The binder covers a patch of superoxide reductase from Eubacteriales where a few strands run between loops. The strands expose alanine, methionine and tyrosine side chains, with charged and polar groups around them. The binder is an antibody Fv whose heavy chain (HC) and light chain (LC) are each numbered sequentially. All structures and changes in binding described here come from computation, not experiment.

Target: MGCPDVTLWSELSTVLGADIQNMLEGKLDPNLPDVGKIYKTQFYVCPACGNILTSTGNASITCCGRKLRPLKPGPYTTEHEMTVAEMDIDYYVSIRHIMTKDHYITFVAYVLYDRVLLIRLYPEQSAEARIPMTMKGGDLYLYCTKHGLQKNSNLFN

Starting design: VH: EVQLVESGGGLVQPGGSLKLSCAASGFTLSNQNVHWVRQASGKGLEWVGRIFSKSIGYATAYAASMRGRLTISRDDSKNTAFLQMNSLKSDDTAMYYCVINTNYPAPQWGQGTLVTVSS VL: DIVMTQSPLSLSVTPGEPASISCRSSQSLSSKLVKNSVEWYLQKPGQSPQPLIYLTSKRASGVPDRFSGSGSGTDFTLKIIRVEAEDAGTYYCMQYLQLIFTFGQGTRLEIK

Backbone model:
Amino acid sequence: MGCPDVTLWSELSTVLGADIQNMLEGKLDPNLPDVGKIYKTQFYVCPACGNILTSTGNASITCCGRKLRPLKPGPYTTEHEMTVAEMDIDYYVSIRHIMTKDHYITFVAYVLYDRVLLIRLYPEQSAEARIPMTMKGGDLYLYCTKHGLQKNSNLFN
Amino acid sequence: EVQLVESGGGLVQPGGSLKLSCAASGFTLSNQNVHWVRQASGKGLEWVGRIFSKSIGYATAYAASMRGRLTISRDDSKNTAFLQMNSLKSDDTAMYYCVINTNYPAPQWGQGTLVTVSS
Amino acid sequence: DIVMTQSPLSLSVTPGEPASISCRSSQSLSSKLVKNSVEWYLQKPGQSPQPLIYLTSKRASGVPDRFSGSGSGTDFTLKIIRVEAEDAGTYYCMQYLQLIFTFGQGTRLEIK
């Protein structure tokens, strides 16, 4: 694919026409093409509505009238410690964590080189998930309403 | 108010059957794991079995001493779990508790229902 | 099958003195896939058991800091630094390796 064709230029001209002030200030700066690195998945959580969003690259994301920033994972703490057991052909993962309406784990995500398993959790349930044993070598994330994003690498190896 | 209420206990003859219920109120049982624990008078606690939540596929397990005589089930539309006991023996006489593991670290225990197996 | 063995089975303690209860498992509770999973419960007469310690060493909500838990592998301990009258009852250790509950036989704590 060479230079943008007339159709692509027309779309860019429309954006430029609508955002001239930013272009004159050098603020219109598109991303590089996305190469699909799933293990670099970014997570966003809207503080107003709790919407969970993901991207494979940098993006300008707005939810509920505010610009979201990608979450930065912290290290695991003792209150987010996981217990892992085998259950048939799956790993059973549980977190001994409070799960009240105002303080709970909203999701667990298992991120591999080529896929993401996103498991939504709700208040007043056990903090638990089953992950197929064939999905080894990934990073496990969790998001707590009070403590944000946490990451555990190499949990299953 | 969050409550677990066991029911269905009572006097039954040896060889008989009994179905215990664990009714939850103030929360939704479908996302909870339900365990059954019993305690004979003056004795210790003995795990009887459990059924996992819907999200874990309702997986069941039973104590070896009770294997073949129990069925644990649930009806999430009624917010209730069940313990079906068959071929009851005098040493099954005990207080039976249901236990859920939610809002750790404080599991919820019911008040218990007494099962007496006697002729 | 895992067996949990408590010692002593009965303990009589003067108020203000320490108490220590041991729990031994028939198999190691530590592995690459399973973290230490011993819990401690107190059952007062006529009541359901109440949680004290989970994950071997973490105090349950509302439990005084005079209670502590420790251990690994096969040996686990509950300690009470200064026993109070309200601590009387039967103490149980419990493990949930393989997602079942296995209780120790209990330790009756009496206050002199």

At the outset, HC CDR-H1 meets the target's E124–S126 loop, and HC N33 and S53 hydrogen bond to target E128. HC F52, HC I56 and LC L99 gather around target Y92, while LC E39 forms a salt bridge with target R96. This is the first working design, and each variant is compared with the working design of the moment.

HC G26L and N31S, both in CDR-H1, leave computed binding about the same, and neither is kept. Position 26 makes no stable contact with either side chain. HC S31 stays against target Q125 but trades asparagine's backbone hydrogen bond with target S126 for a bond to the E124 backbone, apparently an even exchange.

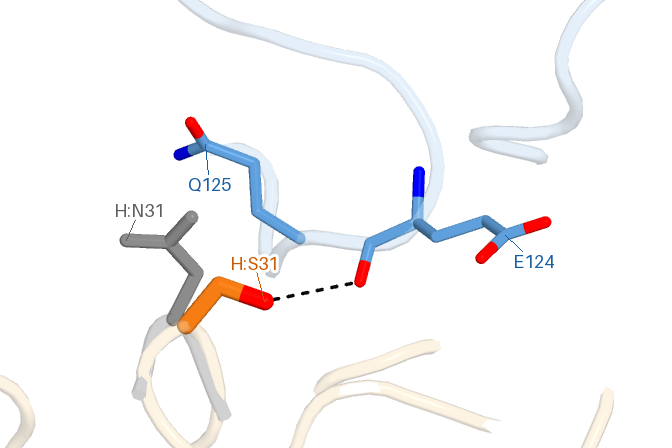
HC N31S is shown near target E124 and Q125, with the old side chain gray, the new one orange and target residues blue. Each close-up shows one of several predicted models, with close polar atoms joined by dashes; a bond that most other predictions lack is treated as absent in the text.

With HC Q32W in CDR-H1 and T102I in CDR-H3, the modelled interface improves, and both are carried forward. Glutamine offered a hydrogen bond to the target's E124 backbone, whereas tryptophan lies along E124, Q125 and S126, and neighboring HC N31 gains a bond to that backbone. HC 102 has no lasting contact before or after. The broad ring covering the loop is the likelier cause, though the mutations are not tested separately.

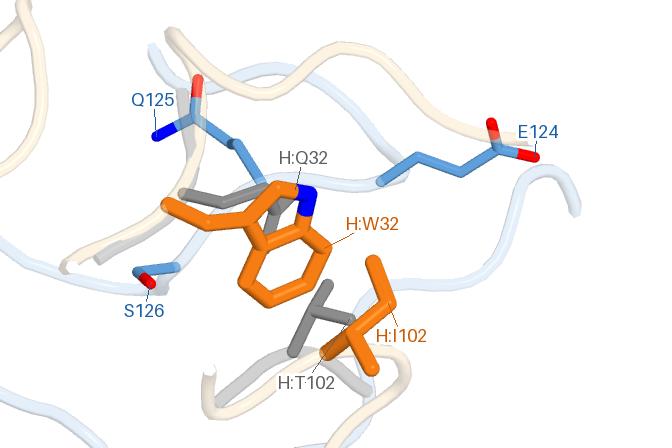
HC Q32W and T102I are shown with target E124, Q125 and S126.

HC Y58S in CDR-H2 with LC S37Y in CDR-L1 gives a better predicted binder, which becomes the working design. Neither old residue holds the target, nor does the new serine. LC Y37, however, reaches target E81 and T83 and hydrogen bonds to E81, while HC N33 gains a bond to target Y92. Tyrosine plausibly spans a gap that serine is too short to cross.

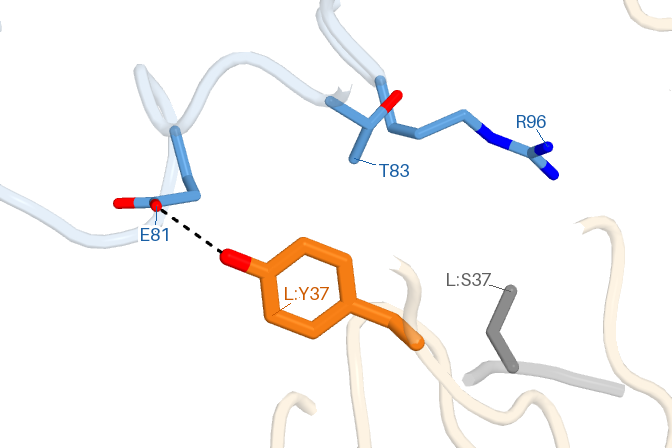
LC S37Y is shown with target E81, T83 and R96.

Computed binding goes down with LC L33S and Y37M in CDR-L1, so both are dropped. Leucine rested against target Y91 and F156; in a shifted pose, serine instead touches L155 and hydrogen bonds to N152 and the S153 backbone. Methionine stays beside target E81 but loses the hydrogen bond and the T83 contact. The HC also loses bonds to target Y92 and E128 and its contact with M87. The new polar contacts seem not to repay these losses.

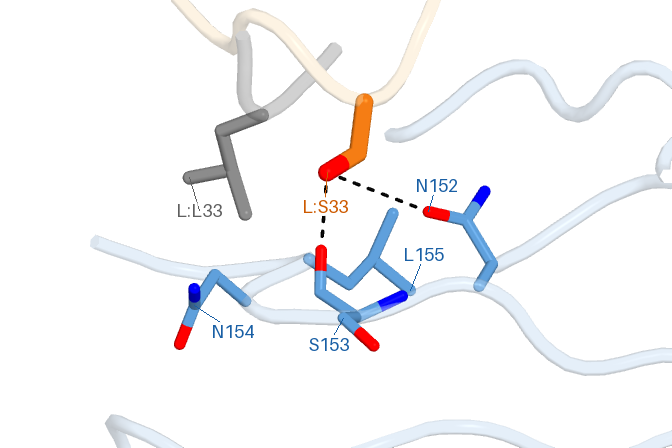
LC L33S is shown with target N152, S153, N154 and L155, the old binder laid onto the new pose.

LC K32Y in CDR-L1 and L55E in CDR-L2 are expected to hurt substantially and are discarded. The old residues only graze target N154 and T78 in this model, and the new ones only graze V84 and R96, so glutamate forms no salt bridge with the arginine. The pose moves: LC V34 gains target M82, but LC Y37 leaves T83, HC I56 leaves M87 and HC N33 loses its bond to Y92. The faint contacts at the mutated sites do not explain so large a change.

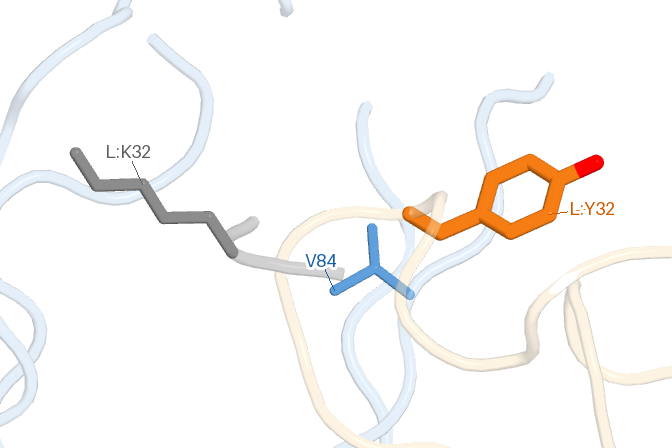
LC K32Y is shown near target V84, with the old binder laid onto the new pose.

The CDR-L1 pair LC K32T and V34D yields a much poorer predicted binder and is set aside. The original residues just brush target N154 and V84, and the variant cannot be placed reliably enough to read new contacts. A carboxylate beside a nonpolar valine could be costly, but so could losing the lysine.

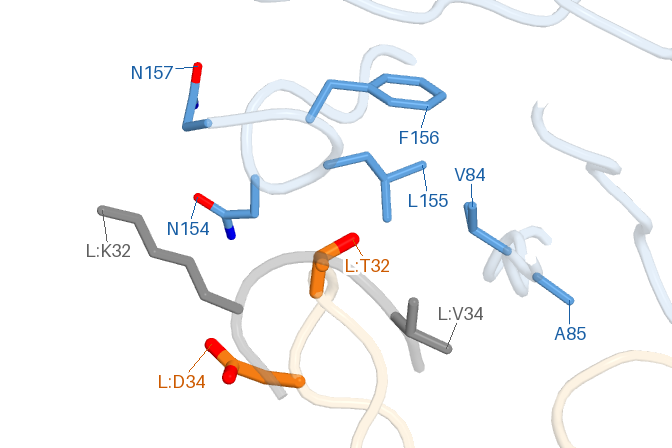
LC K32T and V34D are shown with target V84, A85 and N154–N157, the variant laid onto the earlier design's pose.

For LC Y96W and I100V in CDR-L3, computed binding goes up, and the working design takes both. Tyrosine lay against target R96, whereas tryptophan settles against target Y92 and S94. LC 100 forms no persistent contact either way. The larger ring probably helps by extending the packing around target Y92, although an indirect effect of the valine remains possible.

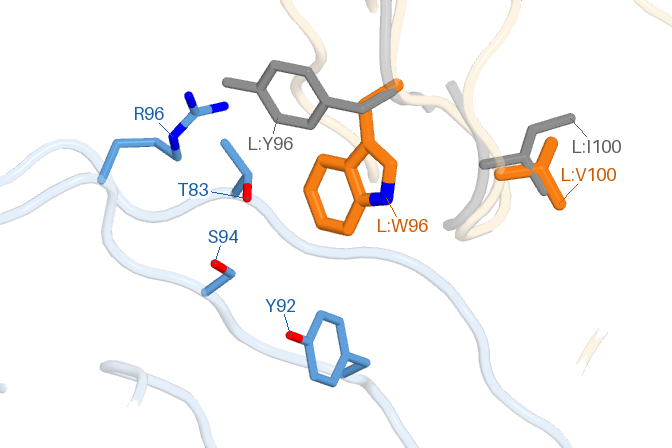
LC Y96W and I100V are shown with target T83, Y92, S94 and R96.

HC S30G in CDR-H1 and N103T in CDR-H3 make little difference to predicted binding and are not retained. Neither position engages the target consistently before or after, a reminder that a CDR residue need not be an interface residue.

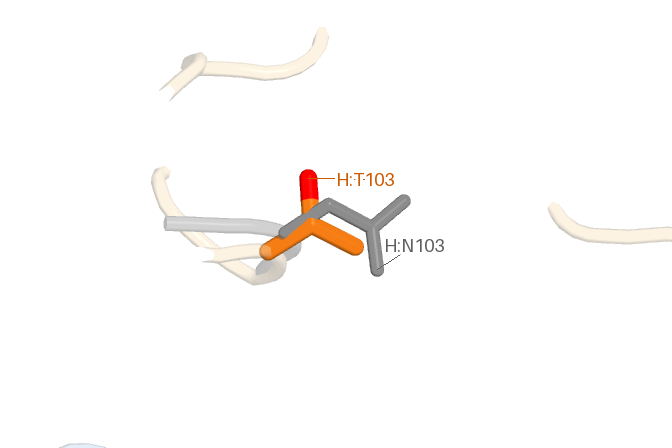
HC N103T is shown, with no target residue close enough to be drawn.

The modelled interface deteriorates sharply with HC S55K in CDR-H2 and LC K32N, and the working design stands. Serine skimmed target Q125 and E128, while the longer lysine hydrogen bonds to the R120 backbone. LC K32, which lies against target N157 in the current model, gives way to an asparagine with no stable contact. LC K35 also loses a salt bridge to target E81, and LC L55 leaves R96. The cost may come from weakening this LC edge.

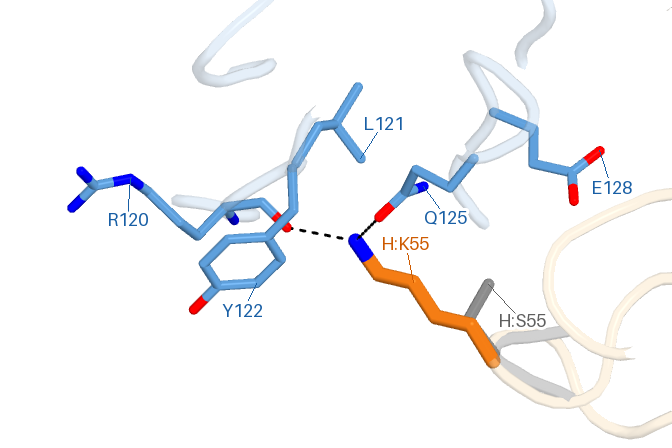
HC S55K is shown with target R120, L121, Y122, Q125 and E128.

LC L33F in CDR-L1 and F101W in CDR-L3 are expected to be roughly neutral and are not adopted. Phenylalanine meets target F156 as leucine did, LC 101 still has no regular contact, and LC L55 slips off target R96. The site beside F156 appears to accept either hydrophobic side chain.

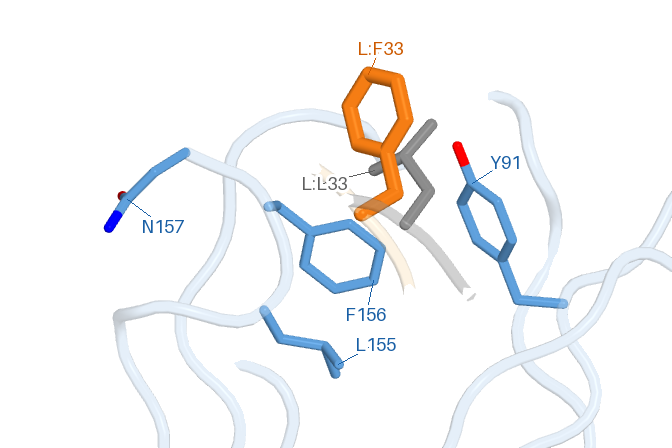
LC L33F is shown with target Y91, L155, F156 and N157.

HC F52L in CDR-H2 and Y104F in CDR-H3 make a poorer predicted binder, so neither stays. HC L52 keeps target M87 but loses Y92, while HC F104 lies against target R96 and H97 just as tyrosine did. Contact with target A85 passes from LC L99 to LC Q98. Losing the aromatic pairing with Y92 is the more visible explanation, though the missing hydroxyl may matter too.

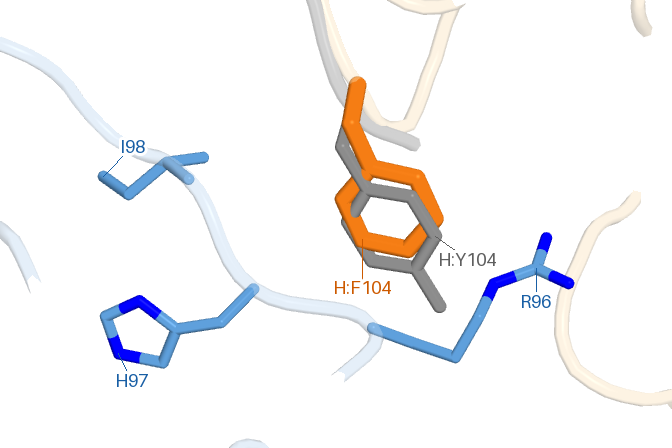
HC Y104F is shown with target R96, H97 and I98.

Computed binding falls steeply with HC W32F and the CDR-L2 mutation LC K58D, which are both rejected. Tryptophan covered the target's E124–S126 loop and hydrogen bonded to the E124 backbone, and lysine touched and hydrogen bonded to target T78. No dependable placement emerges for the variant. Phenylalanine lacks tryptophan's NH donor, and aspartate is shorter than lysine and opposite in charge, so either could be responsible.

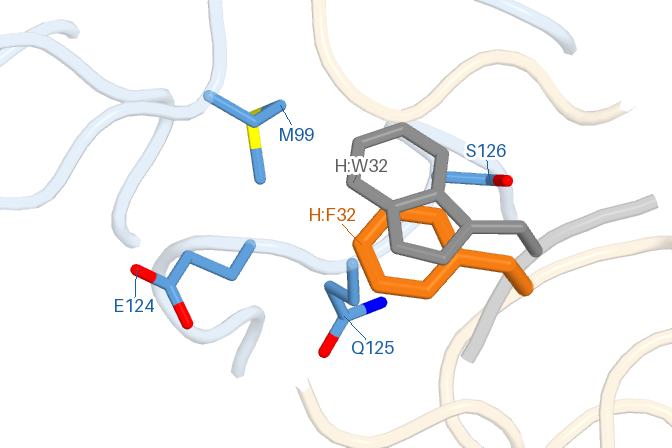
HC W32F is shown with target M99, E124, Q125 and S126.

HC S53Y in CDR-H2 and LC L55Q are expected to hurt badly and go no further. Serine hydrogen bonded to target E128; tyrosine spreads over Q125, S126 and E128, bonding to Q125 and the E128 backbone. Glutamine leaves leucine's place against target R96 to hydrogen bond with T78 and the E79 backbone. Other contacts form as the pose shifts, but HC I56 loses target M87 and A129, and LC K32 loses N157. The added bonds seem to come at the expense of the original fit.

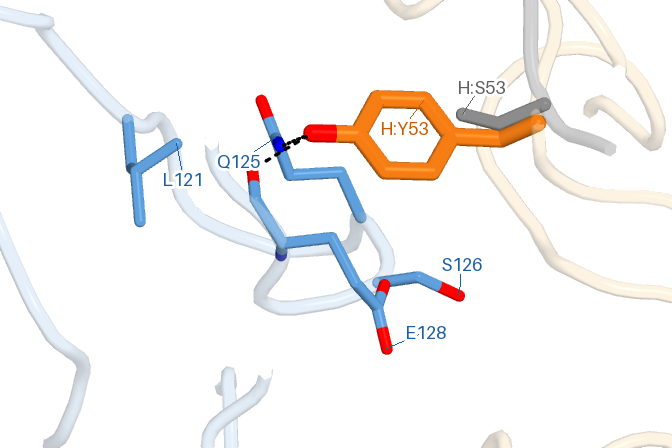
HC S53Y is shown with target L121, Q125, S126 and E128.

With HC Y104W and the CDR-L3 mutation LC L99H, the modelled interface deteriorates markedly, and both are left behind. Tryptophan fails to keep tyrosine's contacts with target R96 and H97. Histidine touches target Y92 and S94 but gives up leucine's A85 and M87. LC Q98 picks up A85, yet HC I56 loses M87 and HC S53 loses its bond to E128. The polar ring may suit this nonpolar patch poorly, and tryptophan may be too bulky for its site.

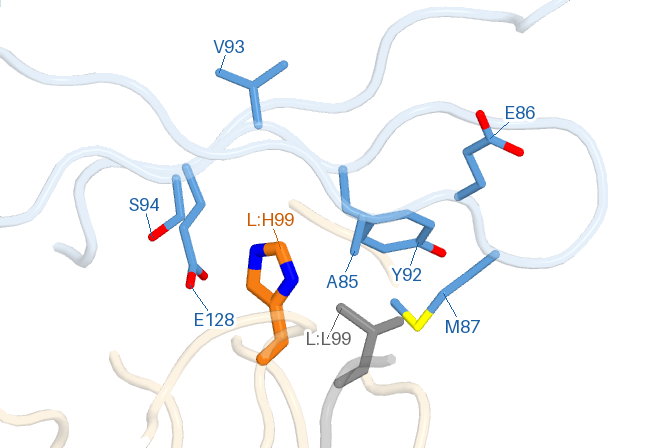
LC L99H is shown with target A85, E86, M87, Y92, V93, S94 and E128.

HC I56L in CDR-H2 and LC L55M produce a far poorer predicted binder and are not kept. Isoleucine nestled among target M87, Y92 and E128–R130, its backbone bonded to R130, and leucine leaned on target R96. The variant's position is too uncertain to interpret. Both swaps preserve hydrophobicity, which suggests that shape matters at one or both sites.

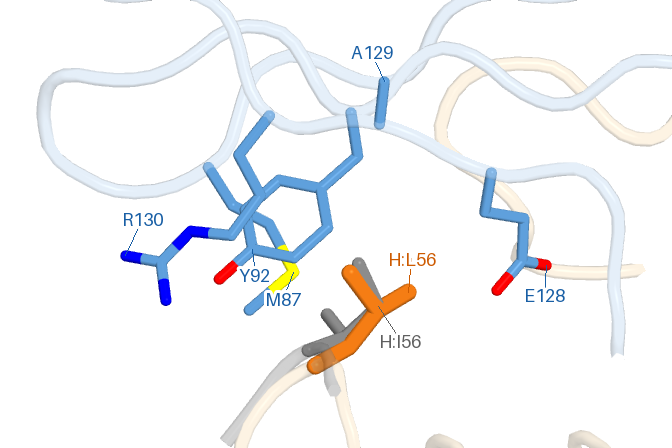
HC I56L is shown with target M87, Y92, E128, A129 and R130.

The best design overall carries HC Q32W, Y58S and T102I with LC S37Y, Y96W and I100V. It is a far better predicted binder than the start, with moderate confidence in its modelled interface.

Final design: VH: EVQLVESGGGLVQPGGSLKLSCAASGFTLSNWNVHWVRQASGKGLEWVGRIFSKSIGSATAYAASMRGRLTISRDDSKNTAFLQMNSLKSDDTAMYYCVININYPAPQWGQGTLVTVSS VL: DIVMTQSPLSLSVTPGEPASISCRSSQSLSSKLVKNYVEWYLQKPGQSPQPLIYLTSKRASGVPDRFSGSGSGTDFTLKIIRVEAEDAGTYYCMQWLQLVFTFGQGTRLEIK

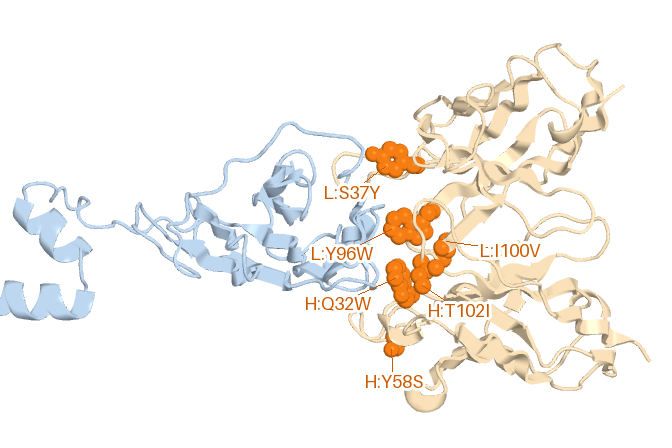
The final complex is shown with the target pale blue, the binder pale orange and side chains that differ from the start as orange spheres.

Against this target, the predictions favor nonpolar cover over A85, M87 and Y92, supplied by HC F52, HC I56, LC L99 and LC W96. Around that center, they favor tryptophan at HC 32 along the target's E124–S126 loop, small polar residues at HC 33 and 53 for target E128, and tyrosine at LC 37 for target E81. HC Y104, LC E39 and LC L55 attend to target R96. At the edges, leucine or phenylalanine at LC 33 suits target F156, and lysines at LC 35 and 58 meet target E81 and T78.

They argue against replacing LC K32 or L55, since every such variant loses much predicted binding, and against new hydrogen bonds that come with pulling HC I56 off target M87. Because the mutations all come in pairs, these preferences remain inferences about individual residues. The pattern the predictions favor is to add aromatic reach while leaving the nonpolar center seated.